# Side-chain swaps in a minibinder against a chromosome segregation ATPase

Our target was a chromosome segregation ATPase from Actinopolymorpha, possibly just one domain of it.

Target sequence: MKAATPTGKAAVCARALAVQNSVGVLTAQDYTKVRNSQQNIAQVQKNLQSLQAVAPPEWKEQIAALSRAVSQLGKAIENLQGQATTAKAWQALGSAAEGVGKSTDNLRQSLSSTCPDLREGLAH

Starting binder: NERERQIRRLRRERRRLRRKIRRLRAAIAASGSSSSGSFNVKEWRYRFYRQLLRLNEKYLSELEN

Predicted starting complex, target first:
Amino acid sequence: MKAATPTGKAAVCARALAVQNSVGVLTAQDYTKVRNSQQNIAQVQKNLQSLQAVAPPEWKEQIAALSRAVSQLGKAIENLQGQATTAKAWQALGSAAEGVGKSTDNLRQSLSSTCPDLREGLAH
Amino acid sequence: NERERQIRRLRRERRRLRRKIRRLRAAIAASGSSSSGSFNVKEWRYRFYRQLLRLNEKYLSELEN
């Protein structure tokens, strides 16, 4: 493609940083405001799709794993609205959060040799 | 009654969240890390569980009032 989109190392690293930053935003939001939470979830997914488009093949499974974890988090947040008094709803939310944290860290570690700046990525 | 059962379930989840937060805070303190710019999964999880606790307490407040 004669794309206007950057390719190679710079594109991967910039998009990986965007993913990492948007995952960080998920801890700063007020989950009593579900619509805002879902918008932030959607932003993580957009950043993951952007990264997927330029990522080398060896990282695509880890990107997909993070995308699935973020999707489960979004579903768990939405489901809690109608099921806040069920233990399964809270356990699903906790499990999804554990998955997002682990998948983000796995992706960061896999890309750390290619993108040294990811070691600096969540300095608020 | 059903409302009392709901309150007890939310309180049980609140206890689980408080335990998780306590363990994460201790683990973060033990690591002593203040790495700038690095993604730290324990800190991310700690902040996230704190938000879940706030949400749980909001639900409890609505049922207890």

Every structure and binding effect I describe was computed, and none was measured.

## 1. L55→Q

Predicted affinity following L55→Q turned out far lower than for the starting binder, our first reference. On the binder's second helix, L55 had rested against the target's Y31, T32, L80 and W90. Glutamine kept only Y31. My reading is that a polar amide was a poor substitute for leucine in this largely hydrophobic patch.

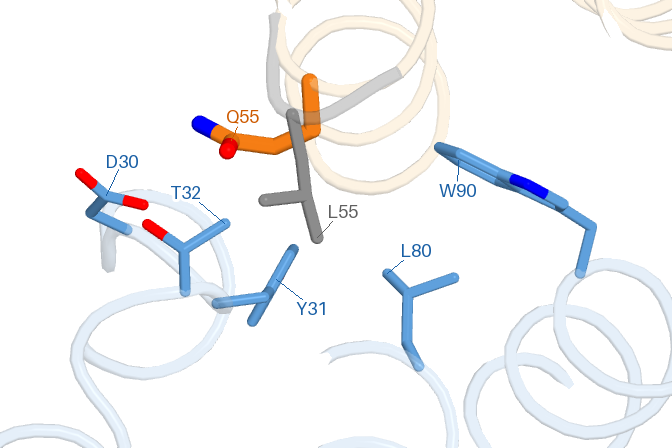
Binder swap L55→Q, with the old side chain gray, the new one orange, and target residues including Y31, L80 and W90 blue. Only one of the repeated predictions is pictured each time, with dashes for its possible hydrogen bonds; the text goes by what most predictions agree on, which may be fewer bonds.

## 2. F39→W, Y49→F, N56→S

Together, F39→W, Y49→F and N56→S made predicted binding far weaker. In the reference's second helix, F39 had met the target's Q20, T104, D105 and L122, Y49 had hydrogen-bonded to target G94 and E98, and N56 had touched target W90. The mutant could not be placed reliably, so I can't say which change mattered.

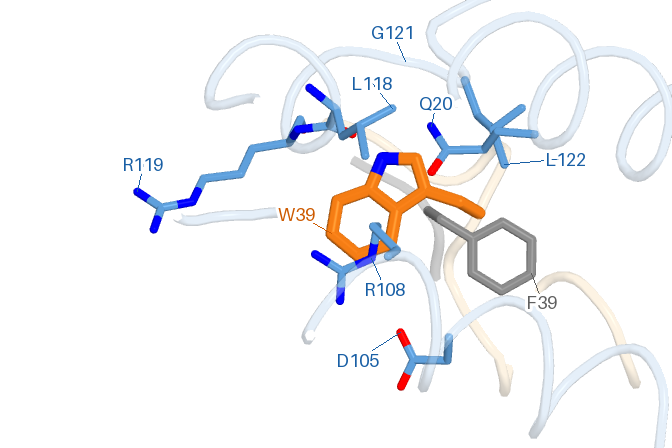
F39→W, with the mutant laid onto the reference pose, near target Q20, D105 and L122.

## 3. L52→I

I'd call L52→I a predicted winner for binding the target. This second-helix leucine had touched only the target's L93. Isoleucine kept that contact and added target Y31 and W90. It is just as greasy but branches nearer the backbone, a shape that probably fitted these aromatic rings better. This mutant became the reference.

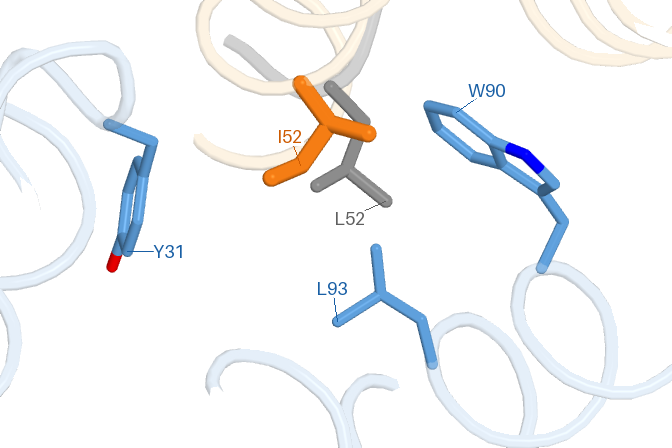
L52→I among target Y31, W90 and L93.

## 4. R16→Y, Q51→N, L55→Q

Computed affinity after R16→Y, Q51→N and L55→Q came out far lower. Binder R16, on the first helix, had lacked a steady partner, while Q51 had touched target Q29 and Y31, and L55 target Y31 and T32. No trustworthy pose emerged. I suspect glutamine at 55, given its earlier showing, but these swaps came as a group.

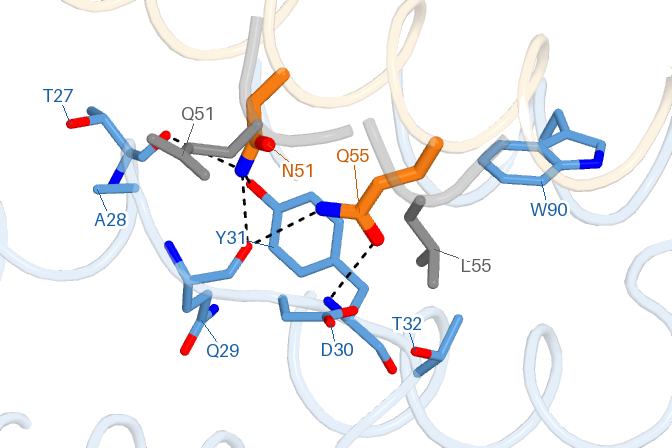
Q51→N and L55→Q near target Q29, Y31, T32 and W90.

## 5. Q6→K, V41→K, Q51→N

Q6→K, V41→K and Q51→N made modelled binding stronger. On the binder's first helix, position 6 stayed against target T85. On the second, V41 had touched target G101 and D105; lysine stayed by the acidic D105, a sensible neighbour for a positive charge, and hydrogen-bonded to target N106.

Binder Q51 had simply leaned on target Q29 and Y31. The shorter asparagine hydrogen-bonded to the target backbone at L26 and Q29 and nestled against T27, A28 and Y31. Those bonds plausibly helped, but the binder also shifted, and I can't credit any single swap. All three joined I52 in the new reference.

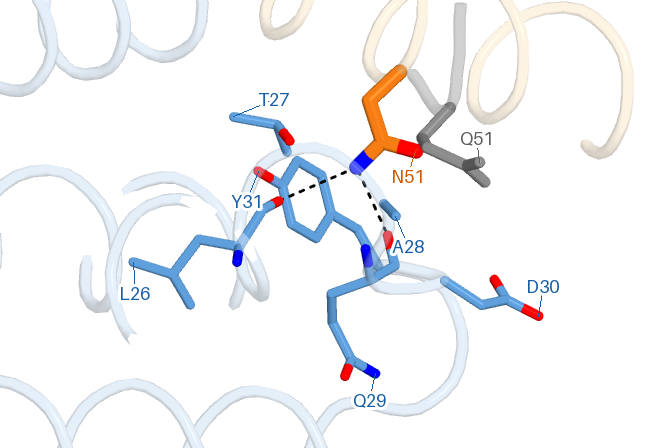
Q51→N beside the target stretch from L26 to Y31.

## 6. L55→Q

On this reference, I'd call L55→Q a predicted loser by a wide margin. Glutamine kept target Y31 and W90, reached D30 and even hydrogen-bonded to the Y31 backbone, but gave up leucine's contacts with T32 and L80. Apparently a hydrogen bond could not repay the lost hydrophobic packing.

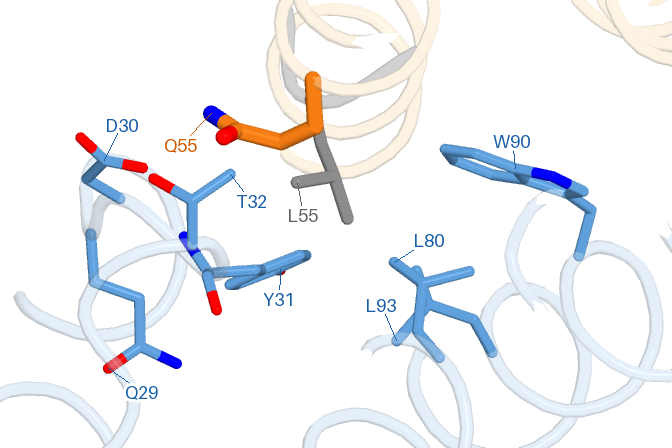
L55→Q with target D30, Y31, T32, L80 and W90.

## 7. R9→Q, R45→L, Y49→F

Predicted affinity following R9→Q, R45→L and Y49→F was about unchanged, so the reference stayed. Binder Q9, on the first helix, kept target T85 and added A87. On the second helix, L45 lost the salt bridge to target E98, and F49 lost the hydrogen bonds to target G94 and E98, but both now touched target A97. Perhaps nonpolar contact in the shifted pose offset the missing polar bonds.

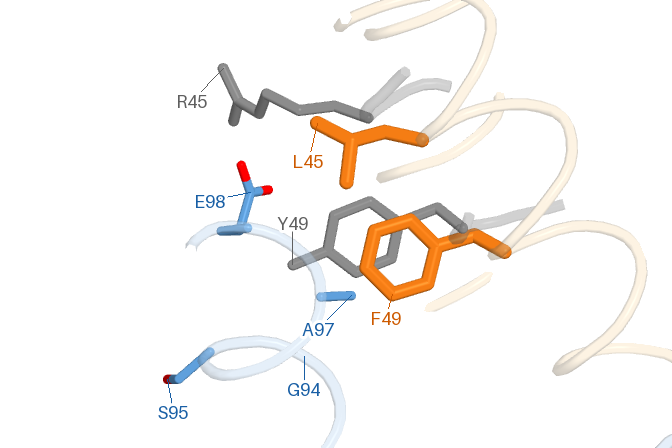
Y49→F and R45→L near target G94, A97 and E98.

## 8. R16→Y

R16→Y alone made computed binding far weaker. The arginine had only grazed target A87 and Q91, and tyrosine found no steady partner, so local contacts hardly explain the drop. The binder did shift, and its N40, K41 and E43 lost interactions with target D105, N106 and L122, respectively.

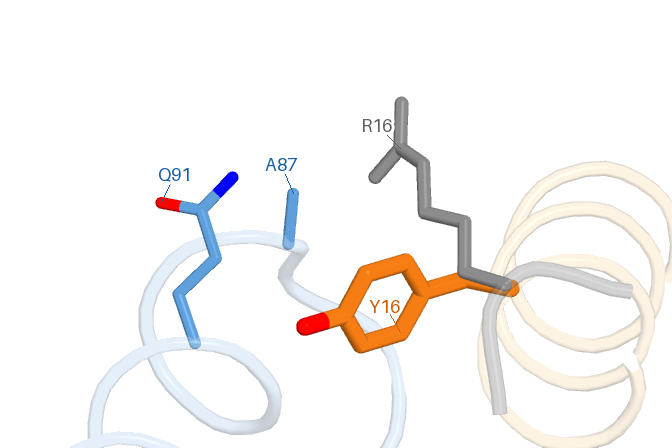
R16→Y near target A87 and Q91.

## 9. K6→E, F39→N, R54→Q

I'd count K6→E, F39→N and R54→Q as a heavy predicted loss. Binder position 6 reversed its charge but still touched target T85. F39 had touched target A123, whereas asparagine held on to nothing steadily. Position 54, on the second helix, went from brushing target A28 to brushing D30 and T32. Losing the aromatic ring or the positive charges may have hurt.

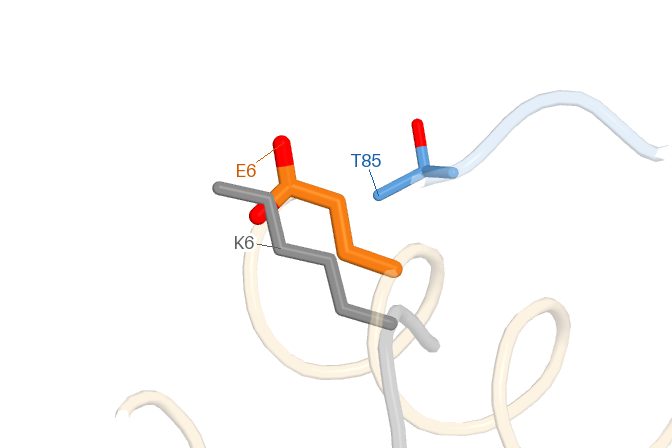
K6→E beside target T85.

## 10. S38→G

Modelled affinity following S38→G turned out lower. Near the start of the binder's second helix, serine had made no lasting contact, and glycine merely skimmed target Q20, L118, R119 and E120 as the pose moved. Glycine tends to loosen helices, which might be the reason; the contacts offered no clear one.

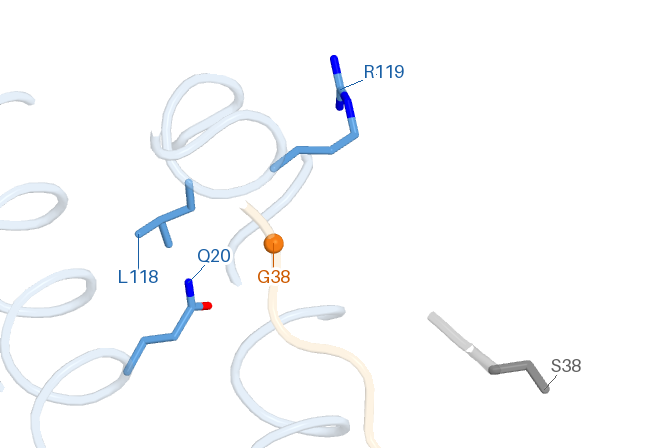
S38→G, with the old binder laid onto the new pose, near target Q20, L118 and R119.

## 11. R9→Q, R16→Y, N56→V

R9→Q, R16→Y and N56→V weakened predicted binding. In a shifted pose, binder position 9 traded target T85 for a faint touch on A87, and Y16 again found no steady partner. Valine at 56 lay against target W90, as asparagine had. R16→Y had hurt on its own and may have contributed here.

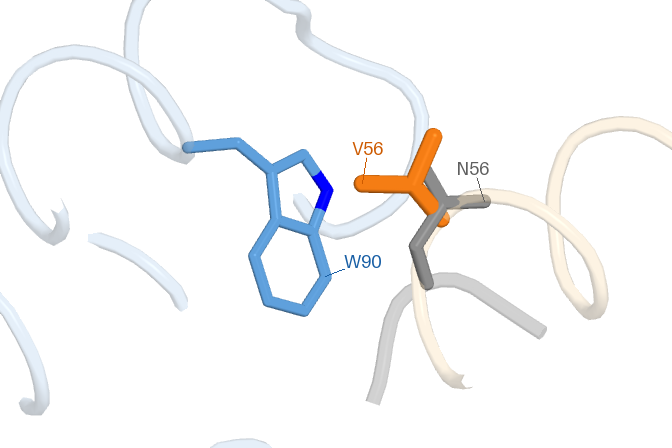
N56→V beside target W90.

## 12. E13→K, K41→Y, R47→L

I'd call E13→K, K41→Y and R47→L a big loser in the predictions. On the first helix, K13 kept target W90 but lost A87. Binder Y41 hydrogen-bonded to target E98 in place of N106. On the second helix, L47 kept target T27 but lost arginine's packing and backbone hydrogen bond with L122, a bond leucine's side chain cannot make. The pose moved, and binder K20 lost its salt bridge to target E98, leaving several possible culprits.

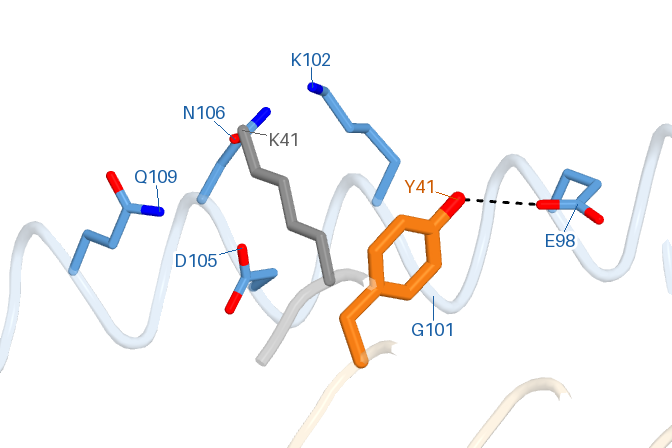
K41→Y among target E98, G101, K102, D105 and N106.

## 13. K41→E, I52→L, N56→V

Expected affinity after K41→E, I52→L and N56→V fell sharply. Binder E41 lost the hydrogen bond to target N106 and put a negative charge beside D105, so repulsion is a reasonable inference. In the shifted pose, positions 52 and 56 both still touched target W90. Restoring leucine at 52 also undid an earlier gain, although here it reached target Y31 as well.

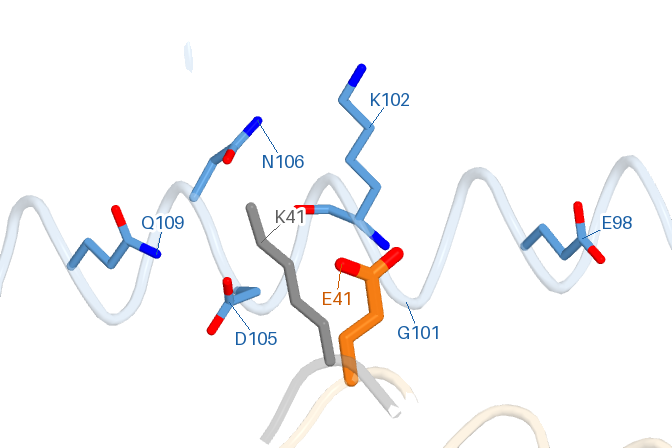
K41→E near target G101, K102, D105 and N106.

## 14. E13→L, F48→Y, N56→H

E13→L, F48→Y and N56→H made predicted binding much weaker, with no dependable pose to inspect. Binder E13 and N56 had both touched target W90. F48, midway along the second helix, had occupied a pocket of target V23, L26, T27, L73, A97 and V100. Burying a hydroxyl there could be costly, but that remains a guess.

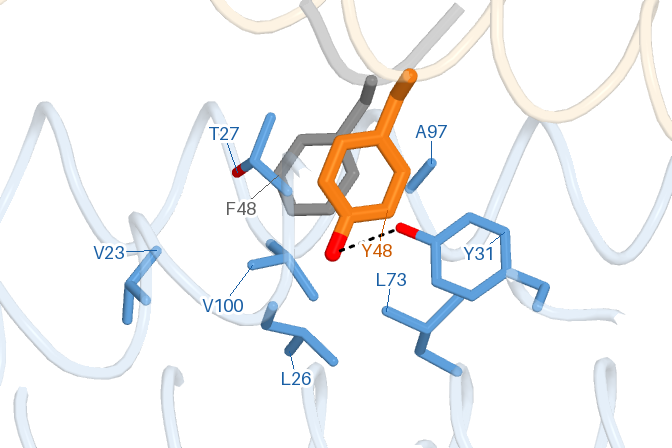
F48→Y with target V23, L26, L73, A97 and V100.

## 15. N40→D, I52→V, K58→E

I'd call N40→D, I52→V and K58→E a large setback for modelled binding. As the pose shifted, binder D40 lost contact with target D105, and E58, late in the second helix, lost lysine's salt bridge to target D30. The smaller V52 still touched target W90 and L93 and added Y31. I therefore suspect the acids, each introduced where the target was already acidic.

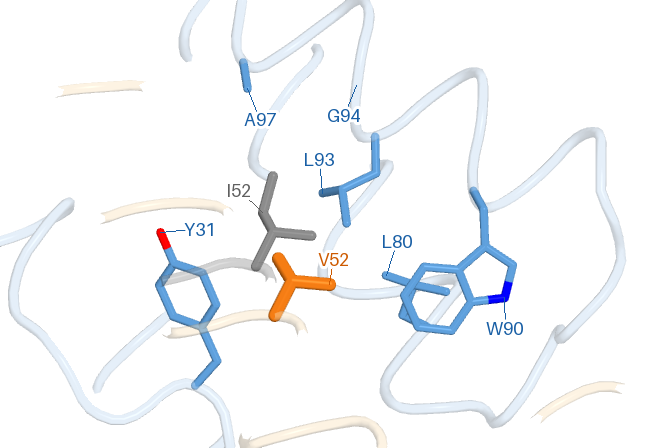
I52→V among target Y31, W90 and L93.

## 16. K20→R, R45→Y, F48→L

Computed affinity following K20→R, R45→Y and F48→L turned out far lower. The binder moved, and positions 20 and 45, on different helices, both lost their salt bridges to target E98, although Y45 hydrogen-bonded to the target backbone at E98 and K102. Binder L48 touched only target Y31 and A97, suggesting that leucine left much of the phenylalanine's pocket unfilled.

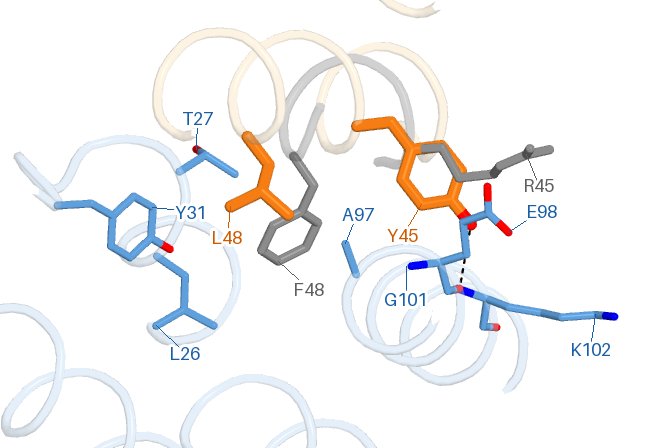
F48→L and R45→Y near target Y31, A97, E98 and K102.

## 17. E13→P, K41→I, R45→Y

E13→P, K41→I and R45→Y made predicted binding weaker. Proline kept target W90 but lost A87, and may have strained the binder's first helix. In the altered pose, I41 touched target G101 and D105 without bonding to N106, and Y45 again exchanged the salt bridge to target E98 for backbone hydrogen bonds. I can't separate their effects.

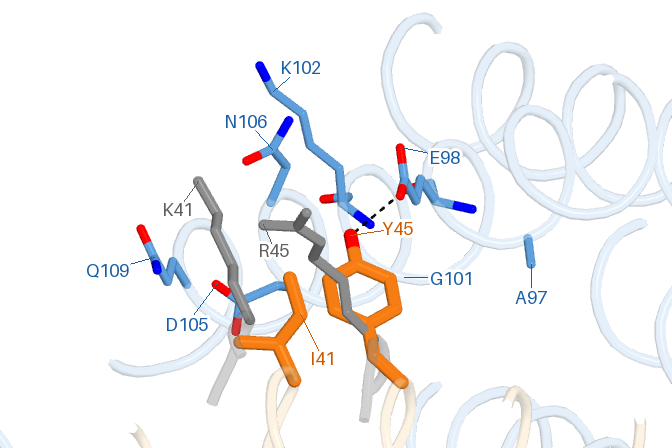
K41→I and R45→Y near target E98, G101, K102 and D105.

## What this target wants from a binder

The best design overall was mutant 5, carrying Q6→K, V41→K, Q51→N and L52→I.

Final binder: NERERKIRRLRRERRRLRRKIRRLRAAIAASGSSSSGSFNKKEWRYRFYRNILRLNEKYLSELEN

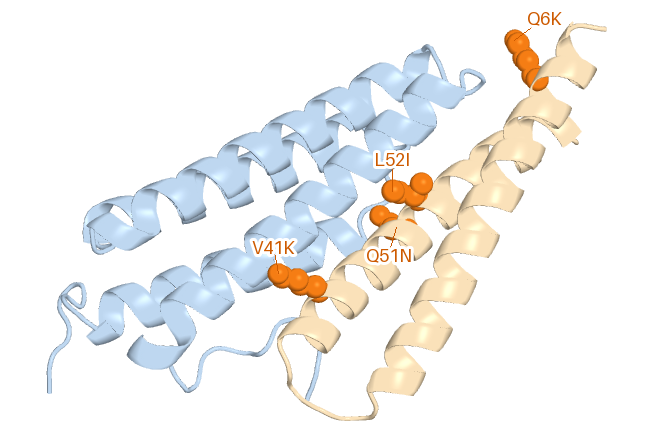
The final complex, with the target pale blue, the binder pale orange, and side chains that differ from the start as orange spheres.

The predictions favored a hydrophobic core on the binder's second helix. That meant phenylalanine at 48 in the pocket around target V23, L73 and V100, isoleucine at 52 against target W90 and L93, and leucine at 55 by target Y31 and L80. Single swaps supported the choices at 52 and 55. Binder W44 and Y59 added aromatic packing, and L10 and L17 met target W90, though none of these was varied.

Around that core, the predictions favored positive binder side chains facing target acids: K41 by D105, K20 and R45 by E98, and K58 by D30. They also favored a short amide at binder 51 and arginine at 47, both bonding to the target backbone. These preferences came from grouped swaps and are less certain; the polar bonds at binder 45 and 49 were even lost together without an evident net cost.

On the same predictions, I would avoid glutamine at binder 55, tyrosine at 16 and glycine at 38, each of which hurt alone. I would also be wary of replacing the binder's F48, or of putting acids at 40, 41 or 58, where the target offered a negative charge of its own.